A phenylalanine on a strand is the landmark of this site: a greasy aromatic ring on a surface otherwise crowded with lysines, arginines, histidines and a few acids. The target is ribosome hibernation promoting factor, a bacterial protein that helps keep idle ribosomes inactive, and the sequence here may be only one domain of it. The binder is an antibody Fv, a heavy chain (H:) paired with a light chain (L:).

Structures and binding effects alike are computed, not measured, and may be wrong.

Target: MQITIRGHHLSITPAIEENIRDRFTQMTKHIDQVNSMQVKLSKDHQLDKRSKKGSANHIAEAIVRLPGIELFAQASADDMYNAITKLTDKLKRQLDKHRKMQLDYQPMEILAT

Starting binder: VH: EVQLQQSGAELVKPGASVKLSCTASGFDITNYLIHWVKQRPEKGLEWIGRINPDDDDTKYDPKFQDKATITADTSSNTAYLQLSSLTSEDTAVYYCAGSRFYEMGYWGQGTTLTVSS VL: DIQMTQSPASLSASVGETVTITCRASGNIDGWLAWYQQKQGKSPQLLVYNANELQDGVPSRFSGSGSGTQYSLKINSLQPEDFGSYYCQHEDSSPVTFGGGTKLEIK

Predicted complex (target, then binder):
């Protein structure tokens, strides 16, 4: 299983990397085949005045590639570990929905030309 | 076939509001970020903002914070851009675009908005 | 906020020529940059992402390069279908911003 982790305005520490690998392995342990996973971690400023004011400037994003589908989620929190937790919870919901609706899925296409 | 189909052209008066739509076919919008981009005649592209339809998280360019509201309805596979207190400066073509990690790989055909008295 | 300064604003060239369009970011964007082509009356289309990765279906005569704050799109051996407008876009942070555009015209 390939997990690619990229930092954006932060360094990926060994502790963060281990947390991601542990959580994503647990999240996918009952999935027959996972082709790849890409994770982007970033630290950013809240720019939207309509968002609740806070320190939710840690953003975790991931794409999980399964045969015939690509799932994406994003989460933010006041620290990176909480953001990763929220991210995996969102992805788990999509994975559970996908297993339930497997017969109706059409192949996901990345844009051509 | 993957497409973003936008609503038709709008002619509106100053001071009004308008709601533009962007419907996806061939994919589920919860798997993408949906962006809105403004292009005025003879001008470049301006990013308005984006929504993650999975949880309705939004981000906006500060210039559009008080002008634009982006929403999504996952049951209809549709994203919306609402523009309020319209002025002639809002006359433009508005695009929706789908992305992951912010590269905008899918684009709608654009909706022309004309604000005129 | 990161601002993108794109140059030149317009460019005239003949079929078969090689052209380069440049984009400078006001702060380091670490290769988080995309290039788009927009033909007259059409929507933009993604050409390059992550600074140097070609979108599927884009001809190999297009190439992206750069790092830090300086980025370029190179079009080798221009074809008639390459004329139009080109935009860079950073993917670094919110707000996302586009360069001012380059109109590439036939000479």

Residues are numbered sequentially along each chain, not by an antibody scheme. The landmark is target Phe72. Around it lie strand residues such as Gln38, Lys40, Glu61, Ile63, Glu70 and Gln74, a basic helix carrying Lys90, Arg93 and Lys97, and a patch with Arg6, His8 and His9. Each round tests its mutations on the running best. Try to guess each result from the heading.

## Round 1: L:S93G

According to the structural model, L:S93G increases binding to the target, so it joins the running best. L:Ser93 sits in CDR-L3 and makes only glancing contact with target His8, and L:Gly93 does the same. The direct contacts therefore don't explain the gain. Glycine does give a loop more freedom, which may help its neighbors settle, but that is a guess.

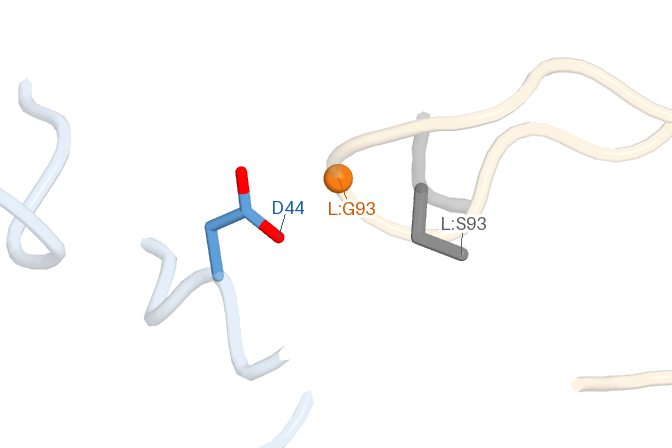
Close-up of L:S93G with target Asp44; the old side chain is gray, the new one orange and the target's residues blue. Each close-up shows one of several predicted models, with close polar atoms joined by dashes; some don't hold up in repeat predictions, and the text doesn't count them.

## Round 2: H:L33N

In our computational screen, H:L33N was predicted to leave binding about unchanged, and the running best stays as it is. H:Leu33, in CDR-H1, rests against target Phe72. H:Asn33 only grazes Glu61, Phe72 and Gln74, as might be expected when a polar group replaces a greasy one beside an aromatic ring. Elsewhere, H:Asp54 gains a salt bridge with target Arg93 and L:Ser94 a hydrogen bond with Asp44, which may make up the loss.

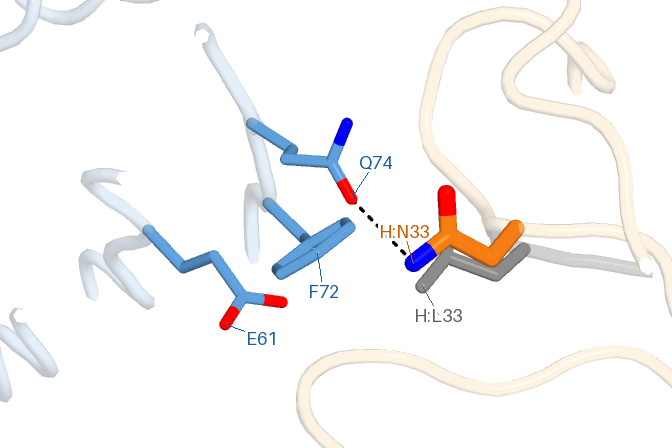
Close-up of H:L33N with target Glu61, Phe72 and Gln74.

## Round 3: H:T58Y/H:F101Y

Probably, H:T58Y/H:F101Y leaves the binder binding the target far less tightly, and it is not kept. H:Thr58, in CDR-H2, merely brushes target Asp48. H:Phe101, in CDR-H3, is buried among Gln38, Lys40, Glu61, Ala62, Ile63 and Phe72. The model can't place the double mutant reliably, so there are no new contacts to interpret, and the pair alone can't say which mutation does the harm.

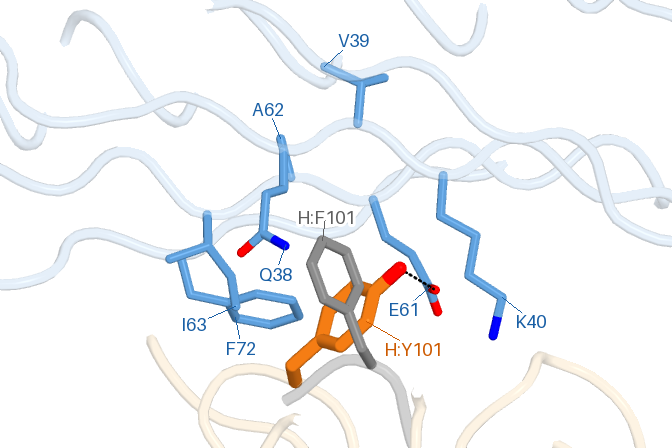
Close-up of H:F101Y with target Gln38, Val39, Lys40, Glu61, Ala62, Ile63 and Phe72.

## Round 4: H:D54E

Taken alone, the H:D54E variant may well bind the target far less tightly than the running best, which stands. H:Asp54, in CDR-H2, forms a salt bridge with target Lys90 on the basic helix. H:Glu54 keeps the negative charge but has a longer side chain, and it only skims Lys90. The likely lesson is that charge alone isn't enough here: side-chain length seems to matter too.

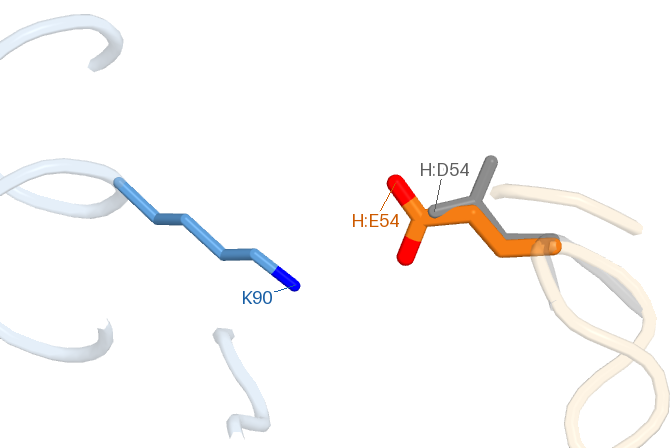
Close-up of H:D54E with target Lys90, the old binder laid onto the new pose.

## Round 5: H:F101Y

According to the structural model, H:F101Y decreases binding to the target, and the running best is unchanged. H:Tyr101 still lies against Gln38, Lys40, Glu61, Ala62 and Ile63, and it gains a hydrogen bond to the backbone of target Gln38. What it loses is the contact with Phe72. The added hydroxyl makes the ring more polar, which probably suits this greasy pocket less well. The predicted loss is smaller than in round 3, which hints that H:T58Y does no good there.

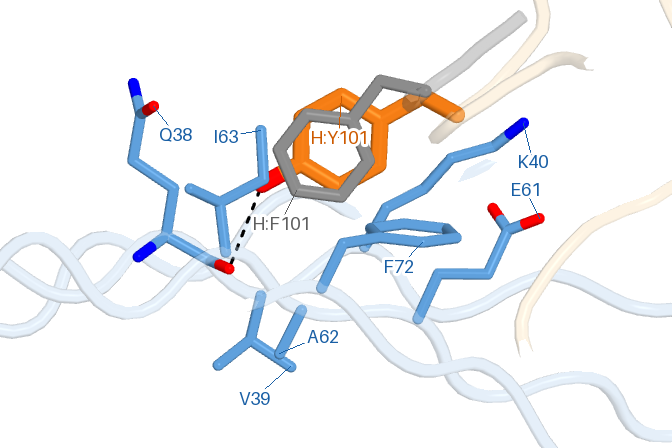
Close-up of H:F101Y with target Gln38, Val39, Lys40, Glu61, Ala62, Ile63 and Phe72.

## Round 6: L:W32E

In our computational screen, L:W32E was predicted to weaken binding, so it is dropped. L:Trp32, in CDR-L1, spreads over target Arg6, His8 and Lys40. L:Glu32 still touches Arg6 and His8 and forms salt bridges with Arg6 and Lys40. On paper that looks like a fine trade with a basic patch. The prediction suggests that the new charge pairs don't repay the loss of a large aromatic surface.

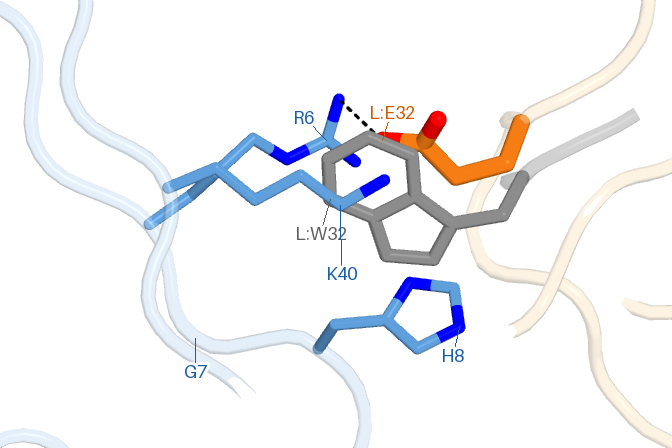
Close-up of L:W32E with target Arg6, Gly7, His8 and Lys40.

## Round 7: H:F101L/L:H90W

Probably, H:F101L/L:H90W leaves the binder binding the target less tightly, and the running best stands. H:Leu101 keeps Glu61, Ile63 and Phe72 but gives up Gln38, Lys40 and Ala62, as fits a smaller side chain. L:His90, in CDR-L3, has no steady contact with the target, whereas L:Trp90 reaches His8. That new contact doesn't rescue the pair, and the round can't divide the blame.

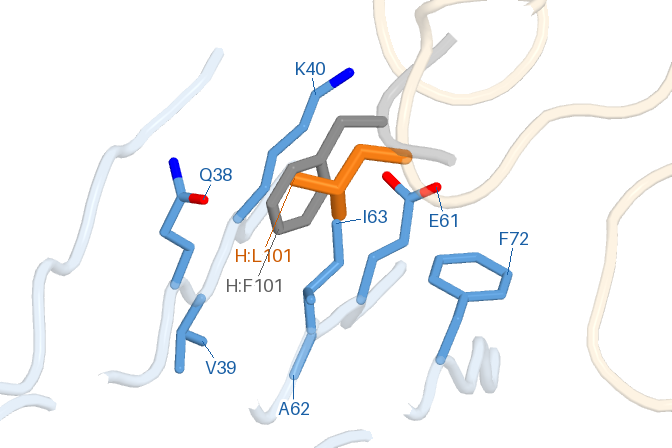
Close-up of H:F101L with target Gln38, Val39, Lys40, Glu61, Ala62, Ile63 and Phe72.

## Round 8: H:Y32R

Taken alone, the H:Y32R variant may well bind the target more tightly than the running best, and it takes over that role. H:Tyr32, in CDR-H1, has only light contact with target Phe72. H:Arg32 forms a salt bridge with Glu70, and this pairing of opposite charges is the likely source of the gain. One drawback appears nearby: H:Arg100 now sits close to target Arg65, which carries the same charge.

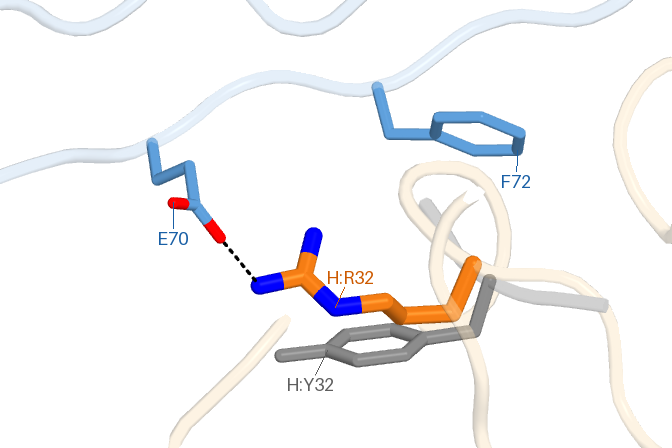
Close-up of H:Y32R with target Glu70 and Phe72.

## Round 9: H:L33I/L:D92G

According to the structural model, H:L33I/L:D92G leaves binding to the target about unaffected, so the running best stays. H:Ile33 keeps the contacts H:Leu33 now has, with Phe72 and Gln74. L:Asp92, in CDR-L3, hydrogen-bonds with His8 and His9, and L:Gly92, with no side chain to offer, just grazes His8. New hydrogen bonds may compensate: the backbone of L:Asn28 with His9, and L:Asn50 with Arg6.

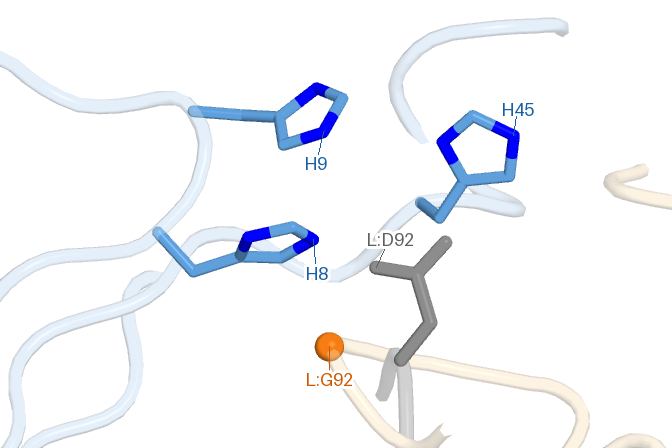
Close-up of L:D92G with target His8, His9 and His45.

## Round 10: H:D55K

In our computational screen, H:D55K was predicted to weaken binding badly, and it is rejected. H:Asp55, in CDR-H2, forms a salt bridge with target Lys90. The mutation puts a positive charge where a negative one met the basic helix, so repulsion is the natural suspicion. The model gives no reliable placement for H:Lys55, so its contacts can't confirm this.

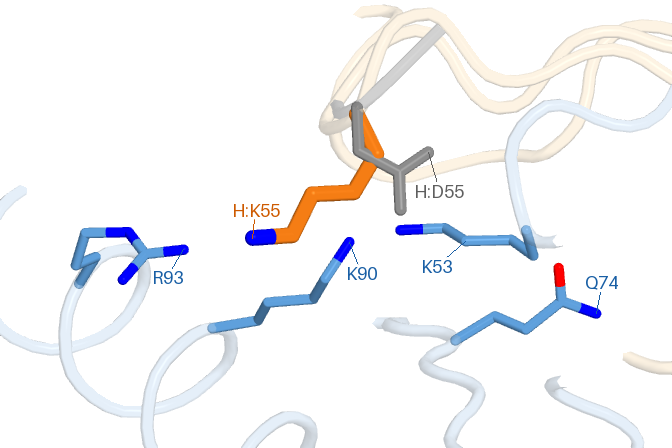
Close-up of H:D55K with target Lys53, Gln74, Lys90 and Arg93, the variant laid onto the earlier design's pose.

## Round 11: H:L33V

Probably, H:L33V leaves the binder binding the target far less tightly, and the running best holds. H:Val33 still meets Phe72 but loses Gln74, plausibly because valine is smaller. Other contacts go too: the hydrogen bond from H:Asn52 to the backbone of Gln74, the contact of H:Arg100 with Phe72, and the hydrogen bond between L:Asp30 and His8. One between L:Asn50 and Arg6 is gained.

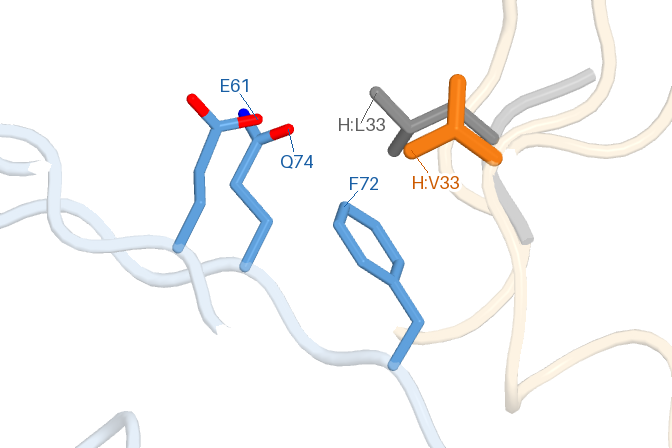
Close-up of H:L33V with target Glu61, Phe72 and Gln74.

## Round 12: H:L33I

Taken alone, the H:L33I variant may well bind the target far less tightly than the running best, which remains in place. The whole pose shifts, and H:Ile33 only grazes Gln74. H:Asp28 loses its salt bridge with Lys97, while H:Arg50 swaps a hydrogen bond with Gln74 for a salt bridge with Asp44. H:Arg32 now touches Phe72. The same isoleucine seemed harmless beside L:D92G in round 9, and the contacts don't explain why.

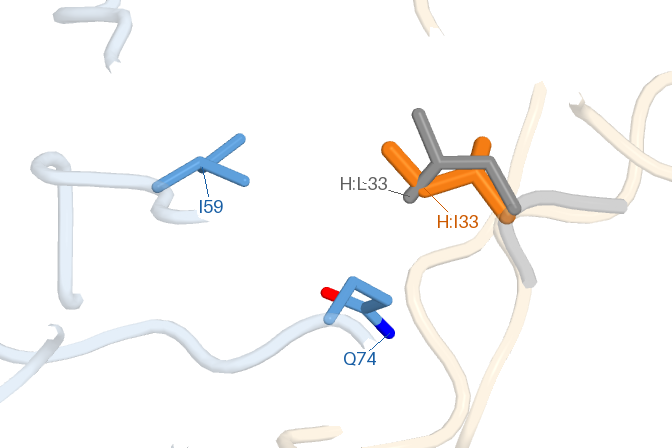
Close-up of H:L33I with target Ile59 and Gln74, the old binder laid onto the new pose.

## Round 13: L:D92G

According to the structural model, L:D92G leaves binding to the target about unaffected, and the running best stays. The side-chain contacts with His8 and His9 vanish, but the backbone of L:Gly92 hydrogen-bonds with Lys40. L:Asp30 and L:Trp32 gain hydrogen bonds to the backbones of His9 and Gly7, and L:Asn50 gains one with Arg6. These replacements may cover the loss.

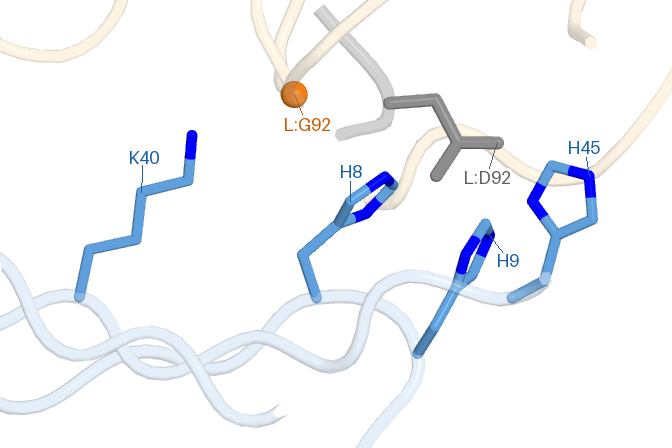
Close-up of L:D92G with target His8, His9, Lys40 and His45.

## Round 14: H:E103Q/L:P95V

In our computational screen, H:E103Q/L:P95V was predicted to strengthen binding, and the pair joins the running best. Neither H:Glu103 in CDR-H3 nor L:Pro95 in CDR-L3 holds the target steadily. H:Gln103 doesn't either, and L:Val95 just grazes Gln46. Nearby, H:Tyr102 gains contact with Glu61 and a hydrogen bond with Gln74, while L:Asp92 loses its hydrogen bond with His8. The gain may be indirect, and the credit can't be divided.

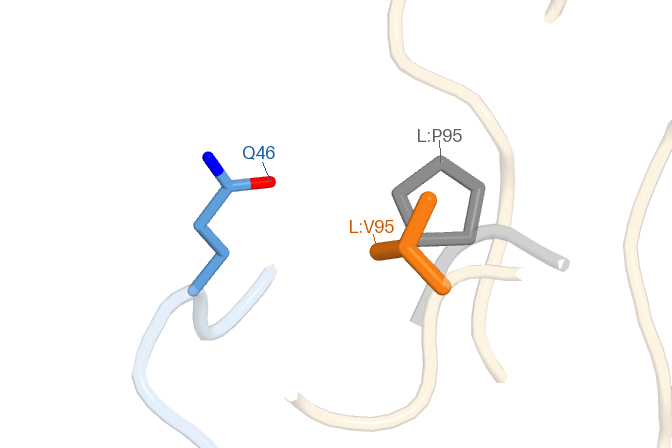
Close-up of L:P95V with target Gln46.

## Round 15: H:L33N

Probably, H:L33N now leaves the binder binding the target far less tightly, and the running best stands. H:Asn33 hydrogen-bonds with Gln74 but gives up Phe72, and the salt bridges of H:Asp28 with Lys97 and H:Asp55 with Lys90 disappear. A polar side chain suits the phenylalanine poorly. In round 2 the same mutation looked neutral, so its predicted cost seems to depend on the rest of the binder.

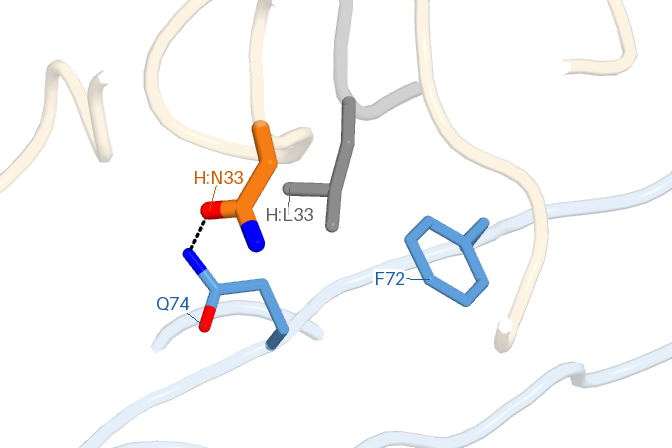
Close-up of H:L33N with target Phe72 and Gln74.

## The final design

The overall best is the running best from round 14, carrying L:S93G, H:Y32R, H:E103Q and L:P95V. It is predicted to bind far better than the starting binder.

Final binder: VH: EVQLQQSGAELVKPGASVKLSCTASGFDITNRLIHWVKQRPEKGLEWIGRINPDDDDTKYDPKFQDKATITADTSSNTAYLQLSSLTSEDTAVYYCAGSRFYQMGYWGQGTTLTVSS VL: DIQMTQSPASLSASVGETVTITCRASGNIDGWLAWYQQKQGKSPQLLVYNANELQDGVPSRFSGSGSGTQYSLKINSLQPEDFGSYYCQHEDGSVVTFGGGTKLEIK

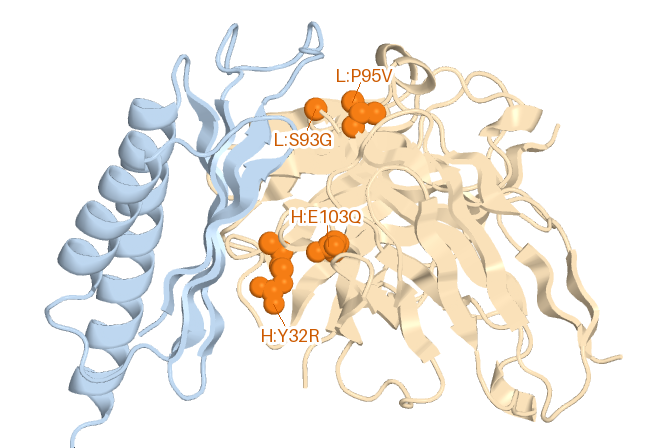
The whole final complex, target pale blue and binder pale orange, with the side chains that differ from the start as orange spheres.

## What this target wants from a binder

Around target Phe72, the predictions favor a large, greasy aromatic at H:101. Tyrosine there is predicted to be worse by itself, and leucine worse in a pair. At H:33 they favor leucine: valine, isoleucine and asparagine are each predicted to do great harm in at least one round, though the last two also looked neutral in another setting.

Facing Lys90, they favor aspartate at both H:54 and H:55. Avoid the longer glutamate at H:54 and a positive charge at H:55. Opposite Glu70, arginine at H:32 is favored, but further positive charge near Arg65 is a risk.

Over Arg6, His8 and Lys40, they favor the broad ring of tryptophan at L:32, even against a glutamate that forms salt bridges. L:92 looks tolerant, since glycine is predicted to cost little there. Glycine at L:93 is favored without a clear reason, and H:E103Q and L:P95V are supported only as a pair.